# Editing a minibinder against a DNA repair methyltransferase

A tryptophan, with a proline just before it, marks one edge of this site on the methylated-DNA--protein-cysteine methyltransferase of a Chloroflexota bacterium. Nearby lie a helical face and an arginine-rich loop.

Target sequence: MSFTGAVPTPYGEYWAGFTERGLARLAFPEDPPETCAAWLKQWDRATPVVEGLGLENDPRLRQLHEELNAYFAGQLRVFRTRLDLLGTPFQRLVYHALLGIPWGETRSYSQVAVAIGRPKAVRAVGAANGSNPVPILVPCHRVIGANGTLTGYGGGLDLKARLLAIEGLAPLTLGCEACGVTSDE

Starting binder, 69 residues: QKPKLTKEELEYQIYRTFYYKFESFKRDFEEFFKNGDFKELFKFFKEFFKNFKNFIKYFRYEFYKRQRQ

Modelled complex:
Amino acid sequence: MSFTGAVPTPYGEYWAGFTERGLARLAFPEDPPETCAAWLKQWDRATPVVEGLGLENDPRLRQLHEELNAYFAGQLRVFRTRLDLLGTPFQRLVYHALLGIPWGETRSYSQVAVAIGRPKAVRAVGAANGSNPVPILVPCHRVIGANGTLTGYGGGLDLKARLLAIEGLAPLTLGCEACGVTSDE
Amino acid sequence: QKPKLTKEELEYQIYRTFYYKFESFKRDFEEFFKNGDFKELFKFFKEFFKNFKNFIKYFRYEFYKRQRQ
């Protein structure tokens, strides 16, 4: 059964989209309300999507709720919620490399490109990192610029900095980007 | 580097990385087998073993690093 459901957190109400295989989409509170259902339908138009399940209706939604809240509290370092990572073959190579970045560590975009055997594909790695359908659990926030700068994040740079801080990493150059100077990347 | 994964957490993370790489390989294998694309199948076998070698090197490095703490 494919479904969507809300996942309340101290930082807002996330939305999850599950397939029979696992968590396939995690939407930020600011994302459009149809985000998870649209994603599931994009990859499987034949399977109906049951929308708006509550925590009492599915144990995988309860597990995700518990783990995500424990993560935000600094009490969880490795997620056990099962994933269904959908994407092109190249995107999946990137997502698997991201899963290998331990809690509390970072990698540059170039390091990820080397890790997947495509050292010249740094820009494509950045694009795949930004297209990550399951942020936080697939740790795209752990990929940063070579000089330590935060260079983008689908949930906003403030969230990326918060996630890194939860993992015990000092803010790097967030102040410069927080002053509203950048626009080009 | 002060907050570190426990040995159990690191082992689970390594297991989970293997798990998703293998699941992705199985999915692509079934697709290529269904479509009769054996050229792509050989290509995926080669890439799978290359990635497996790289993963073993990473595990040895992380194990030595933590042993020297």

The binder meets the site with an opening loop and two helices. All structures and outcomes here are computed, and only experiments could confirm them. Each step edits the binder and compares it with the reference, the best design so far.

## Phe33 to Lys, Phe59 to Leu, Glu62 to Leu

Binder Phe33 and Phe59 make no lasting contact, while Glu62 sits near the target's like-charged Glu105. What happens with lysine at 33 and leucine at the other two?

The design ranks about the same, so the reference stays. None of the new side chains engages the target, and removing the like charge brings no evident gain.

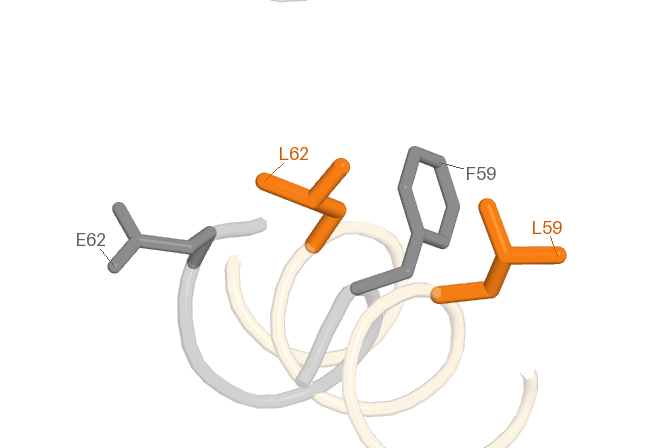
Glu62 to Leu and Phe59 to Leu, with old side chains gray, new ones orange, and no target residue (blue in other close-ups) near enough to draw. The close-ups each come from a single predicted structure, whose polar contacts are dashed; the text counts only contacts that most of the models share.

## Arg16 to Lys, Tyr19 to Pro

In the first helix, Arg16 hydrogen-bonds to the backbone of target Phe79, and Tyr19 to target Arg82. How do lysine and proline fare here?

The pair ranks far worse and is dropped. No reliable pose emerges. Lysine offers fewer hydrogen bonds than arginine and proline disrupts helices, so either could be responsible.

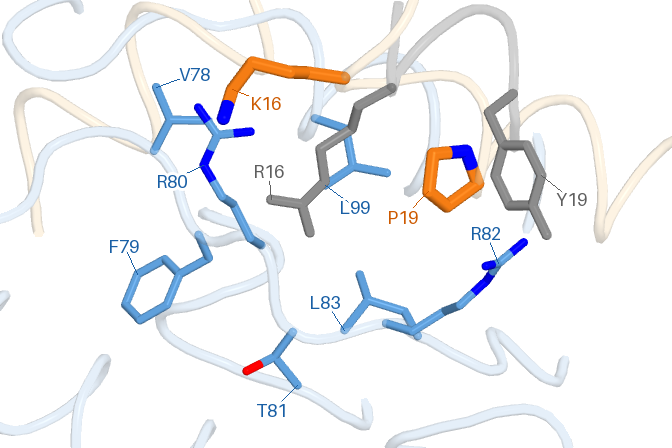
Arg16 to Lys and Tyr19 to Pro, overlaid on the reference pose beside target Phe79 and Arg82.

## Pro3 to Tyr, Thr6 to Tyr, Glu62 to Arg

Pro3 rests against target Trp103, Thr6 grazes target Arg77, and Glu62 neighbours target Glu105. What do two tyrosines and a charge reversal bring?

This variant ranks worse and is set aside. Its placement is uncertain, so contacts cannot explain the result.

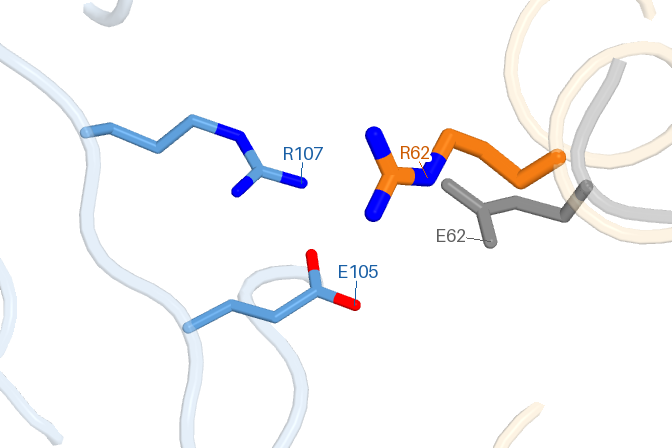
Glu62 to Arg, overlaid on the reference pose near target Glu105 and Arg107.

## Glu9 to Leu, Arg16 to Phe

Glu9 forms a salt bridge with target Arg77, and Arg16 bonds to the backbone of target Phe79. What if both become hydrophobic?

The result ranks far worse, and the reference holds. There is no dependable pose, plausibly because neither replacement can make those polar interactions.

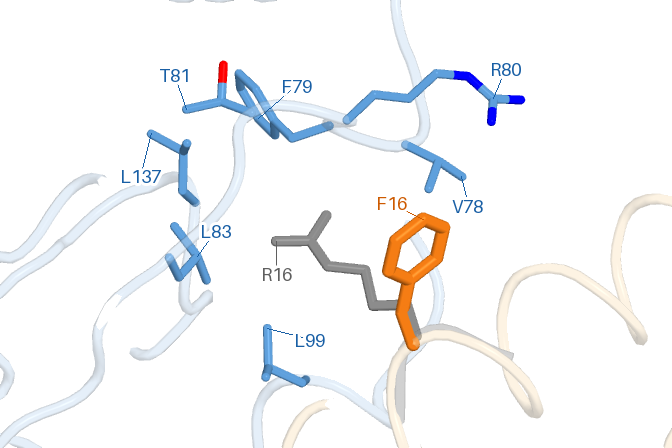
Arg16 to Phe, overlaid on the reference pose by target Phe79, Thr81 and Leu83.

## Pro3 to Val, Gln13 to Glu, Tyr19 to Arg

Pro3 touches target Trp103, Gln13 bonds to the target backbone from Leu99 to Ile101, and Tyr19 bonds to target Arg82. How do valine, glutamate and arginine compare?

They rank worse and are discarded. Val3 keeps the tryptophan contact, but Glu13 loses the backbone bonds and Arg19 puts positive charge beside target Arg82. Either may contribute.

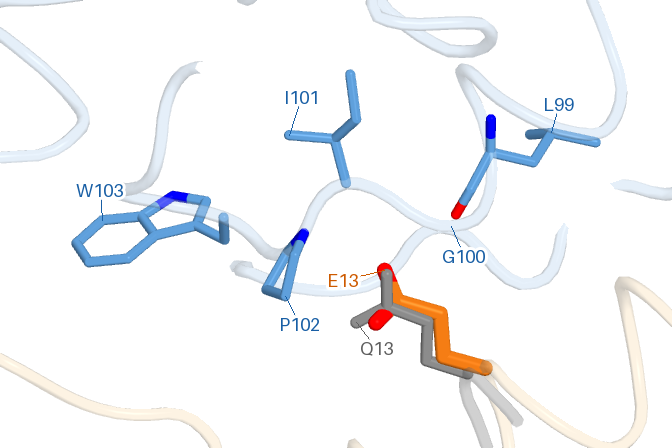
Gln13 to Glu beside target Leu99 through Trp103.

## Asn54 to Ser, Arg66 to Tyr

On the second helix, Asn54 has no steady partner, while Arg66 pairs with target Glu105. What follows from serine and tyrosine?

The design ranks better and becomes the reference. Ser54 brushes target Val114 through Gly117, and although Tyr66 makes no lasting contact, binder Lys65 takes over the salt bridge. A smaller residue at 54 may let the helix settle closer, but neither edit is tested alone.

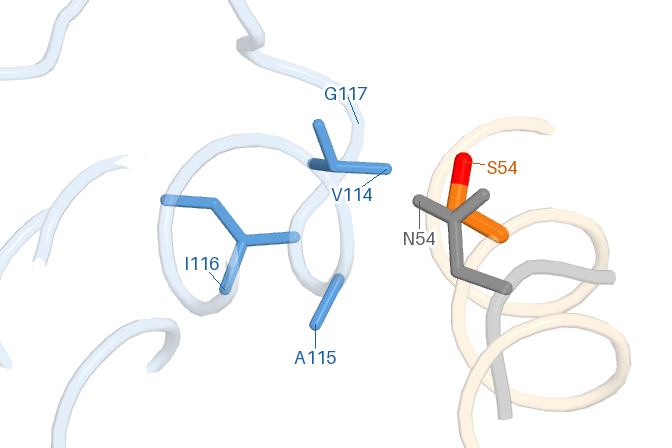
Asn54 to Ser beside target Val114 through Gly117.

## Thr6 to Asp, Tyr12 to Gln, Asp28 to Ala

Thr6 grazes target Arg77, Tyr12 lies against target Val78 and Arg80, and Asp28 pairs with target Arg92. Where do aspartate, glutamine and alanine lead?

They rank far worse and are not kept. Gln12 retains its neighbours and adds a hydrogen bond, but target Arg92 loses both the salt bridge and its bond to binder Ser24, a likely cost.

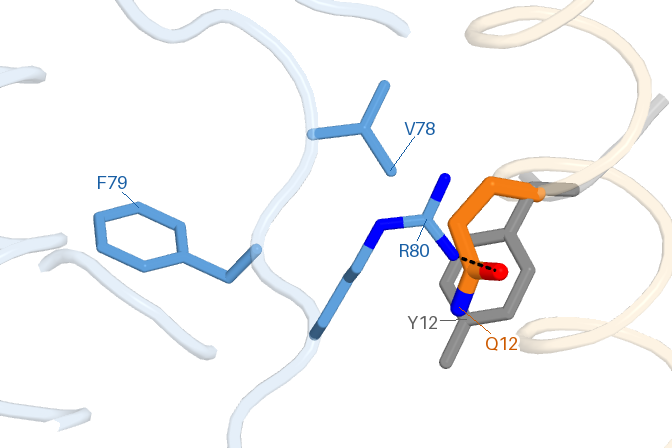
Tyr12 to Gln by target Val78, Phe79 and Arg80.

## Glu9 to Arg, Gln13 to Gly, Tyr19 to Phe

Glu9 pairs with target Arg77, Gln13 bonds to the backbone of target Leu99 and Ile101, and Tyr19 bonds to target Arg82. What do arginine, glycine and phenylalanine do?

The combination ranks far worse and is dropped, with no trustworthy pose. Arg9 would face a like charge, glycine can loosen a helix, and Phe19 lacks the hydroxyl; their shares cannot be separated.

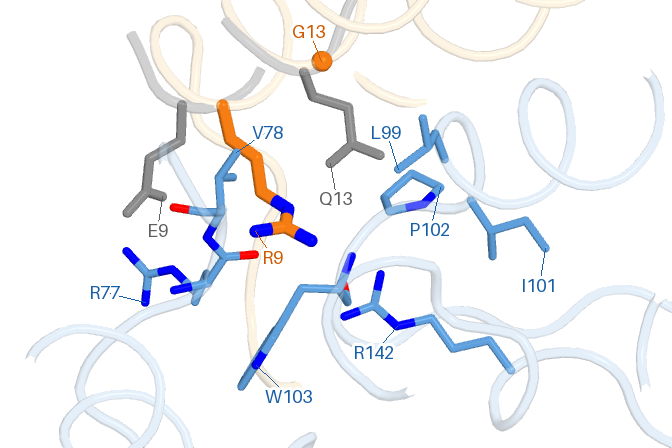
Glu9 to Arg and Gln13 to Gly, overlaid on the reference pose near target Arg77, Leu99 and Pro102.

## Tyr19 to Ala, Ser24 to Pro, Phe55 to Ile

Tyr19 and Ser24 bond to target Arg82 and Arg92 respectively, and Phe55 contacts target His96 and Ala97. How does the interface respond to alanine, proline and isoleucine?

It ranks far worse, leaving the reference unchanged. The pose is unresolved; lost hydrogen bonds and a proline within the helix are plausible causes.

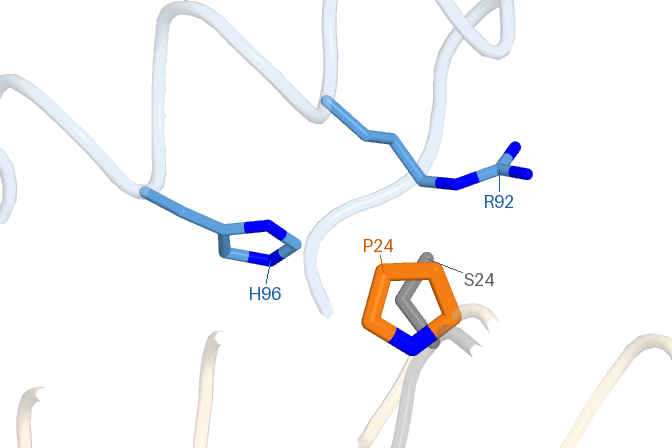
Ser24 to Pro near target Arg92 and His96.

## Lys2 to Ser, Thr17 to Tyr

Lys2 has no steady contact, while Thr17 bonds to the backbone of target Leu99 and touches target Gly100. What changes with serine and tyrosine?

The design ranks worse and is set aside. Ser2 stays free, and Tyr17 turns to target His96 as binder Phe59 leaves target Gly100. The ring may be too bulky here.

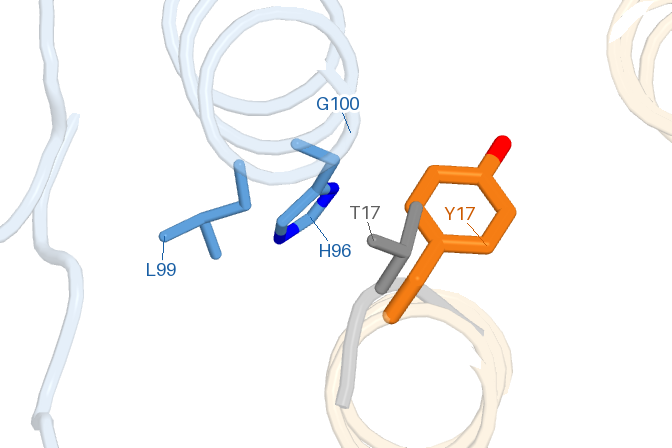
Thr17 to Tyr beside target His96, Leu99 and Gly100.

## Leu5 to Ala, Tyr12 to Leu, Glu47 to Trp

Leu5 leans on target Arg77, Tyr12 covers target Val78 and Arg80, and Glu47 skims target Arg118. What comes of alanine, leucine and tryptophan?

This set ranks far worse and is discarded. Ala5 makes only light contact, Leu12 keeps its neighbours, and Trp47 finds no partner. The binder shifts and loses second-helix contacts, which may explain the drop.

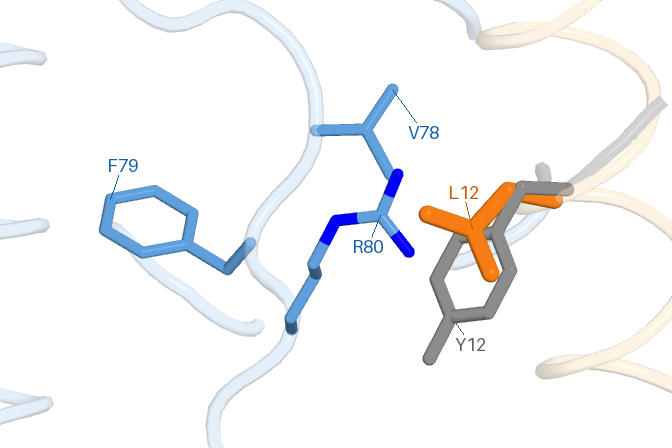
Tyr12 to Leu by target Val78, Phe79 and Arg80.

## Leu5 to Ala, Thr17 to Ala, Phe59 to Val

Leu5 contacts target Arg77, Thr17 bonds to target Leu99, and both Thr17 and Phe59 touch target Gly100. What if all three shrink?

The variant ranks better and is the new reference. Ala17 sits against target Leu99, Val59 loses contact, and binder Arg16 gains a bond to the backbone of target Thr81. Less bulk may ease the fit. Ala5, lightly touching target Pro102 and Trp103, also appeared in the previous step, so it does not decide the outcome alone.

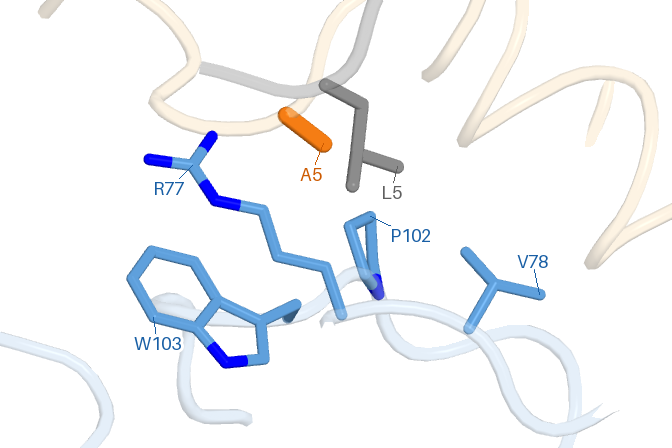
Leu5 to Ala near target Arg77, Pro102 and Trp103.

## Lys4 to Arg, Gln13 to Ser

Lys4 contacts target Arg77, Trp103, Gly104 and Gly168, while Gln13 bonds to the backbone of target Leu99, Ile101 and Trp103. How do arginine and serine compare?

They rank better, and both carry forward. Arg4 reaches target Leu169, and the backbones of Arg4 and Ala5 bond to target Glu105. Ser13 nestles against target Gly100 and Pro102 without glutamine's bonds, so the loop's new contacts may compensate.

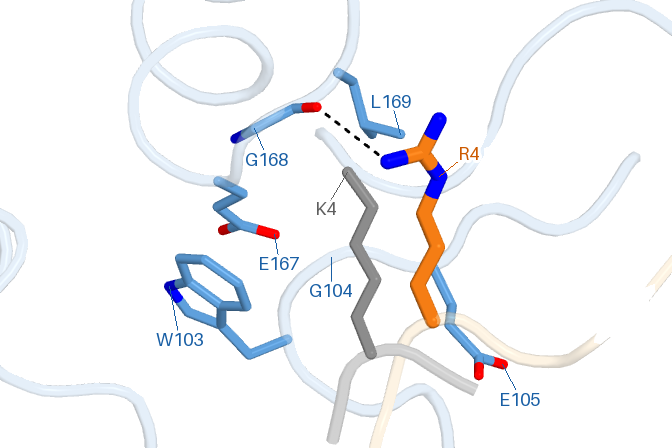
Lys4 to Arg by target Gly104, Glu105, Gly168 and Leu169.

## Arg4 to Asn, Tyr12 to Arg, Arg16 to Gly

Arg4 bonds to target Glu105 and Gly168, Tyr12 rests on target Val78, and Arg16 bonds to the backbone of target Phe79 and Thr81. What about asparagine, arginine and glycine?

The design ranks far worse and is dropped. Asn4 and Gly16 only brush the target, while Arg12 approaches target Arg80. Lost bonds and charge repulsion probably add up.

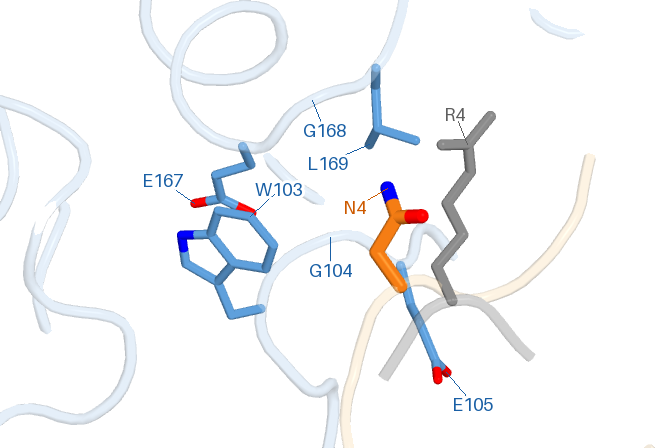
Arg4 to Asn by target Gly104, Glu105 and Leu169.

## Ala5 to Leu, Phe55 to Tyr

Ala5 contacts target Pro102 and Glu105, and Phe55 touches target Ala97 and shares a backbone bond with target Ala115. What happens when both grow?

The pair ranks far worse, so the reference stands. Leu5 contacts target Arg77, Pro102 and Trp103, Tyr55 moves to target Gly100, and binder Ser13 loses its packing. Earlier references carried Leu5, which casts suspicion on the added hydroxyl without isolating it.

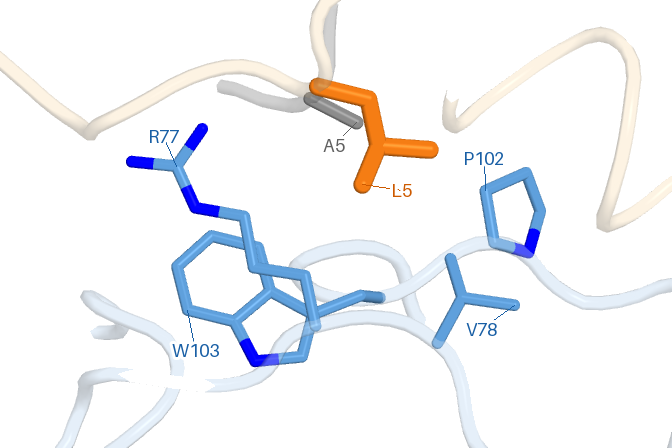
Ala5 to Leu near target Arg77, Pro102 and Trp103.

## Leu10 to Tyr, Lys21 to Leu, Val59 to Phe

Leu10 rests on target Pro102, Lys21 grazes target Leu93 and His96, and Val59 has no steady partner. What do tyrosine, leucine and phenylalanine bring?

This design ranks better and takes over as the reference. Tyr10 keeps the proline contact and bonds to target Arg107, Phe59 covers target Ala97 and Gly100, and Leu21 remains peripheral. Both rings plausibly help, though an earlier gain came with Phe59 removed.

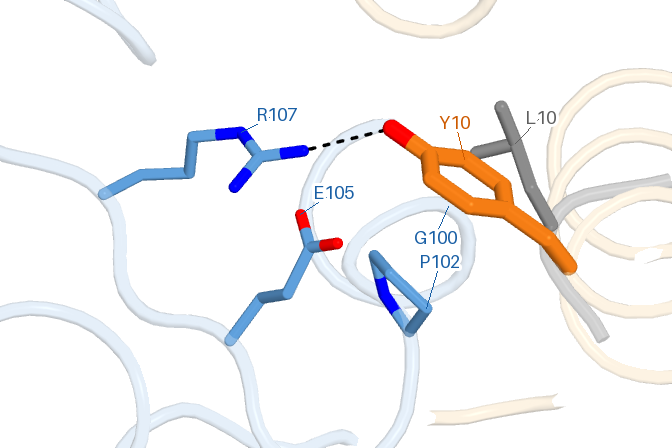
Leu10 to Tyr beside target Pro102 and Arg107.

## Phe32 to Ala, Phe55 to Leu, Tyr64 to Lys

Phe32 and Tyr64 make no lasting contact, while Phe55 sits among target Leu93, His96, Ala97, Ala115 and Ile116. How do alanine, leucine and lysine fare?

They rank worse and are not kept. Leu55 reaches only the target alanines, suggesting that it underfills the space. Ala32 and Lys64 stay off the interface but could affect the fold.

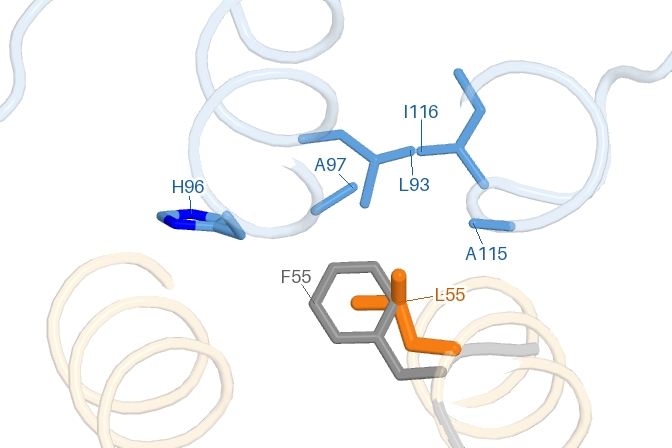
Phe55 to Leu among target Leu93, His96, Ala97, Ala115 and Ile116.

## Ser13 to Lys, Phe55 to Trp

Ser13 lies against target Gly100, and Phe55 occupies the space between target Leu93 and Ile116. What results from lysine and tryptophan?

The variant ranks far worse and is discarded. No convincing pose forms, perhaps because one or both side chains crowd the interface.

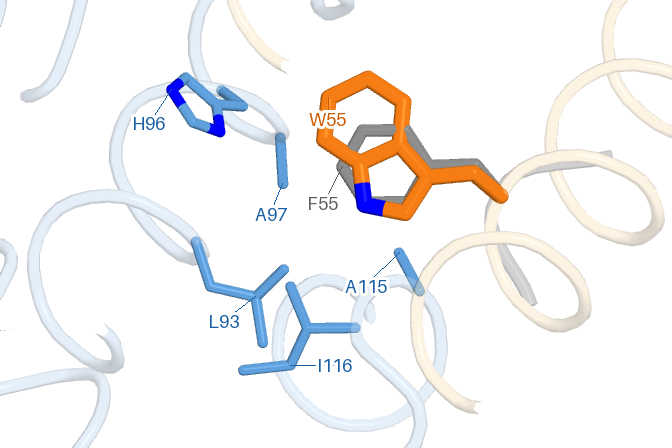
Phe55 to Trp among target Leu93, His96, Ala97, Ala115 and Ile116.

## What the target wants

The best design comes from the step that introduces Tyr10 and Leu21 and restores Phe59. It also carries Arg4, Ala5, Ser13, Ala17, Ser54 and Tyr66, and ranks far better than the start, with a confidently predicted interface.

Final sequence: QKPRATKEEYEYSIYRAFYYLFESFKRDFEEFFKNGDFKELFKFFKEFFKNFKSFIKYFRYEFYKYQRQ

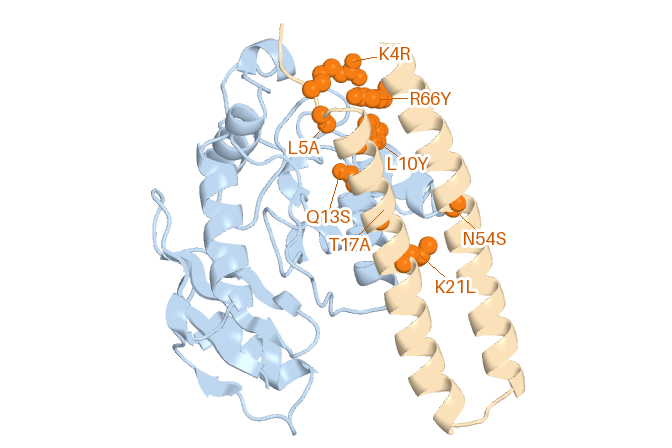
The final complex, with the target pale blue, the binder pale orange, and side chains that differ from the start as orange spheres.

The predictions favor acidic and hydroxyl-bearing partners for the target's arginines: binder Glu9 for Arg77, Tyr19 for Arg82, Ser24 and Asp28 for Arg92, Tyr10 and Glu62 for Arg107, and Glu47 for Arg118. Binder Arg16 supplies hydrogen bonds to the target backbone at Phe79 and Thr81.

They also favor aromatic packing, with binder Tyr12 on target Val78 and Arg80, Tyr20 on target Leu83 and Leu99, and Phe55 between the target's helices. Every variant replacing Phe55 ranks worse or far worse. Small residues suit binder positions 5, 13, 17 and 54 in the final arrangement.

Since edits always come in groups, the cautions are inferences. The predictions argue against prolines in the first helix, positive charge at binder positions 9, 12 and 19, a bulky ring at 17, and giving up Arg16 or Phe55.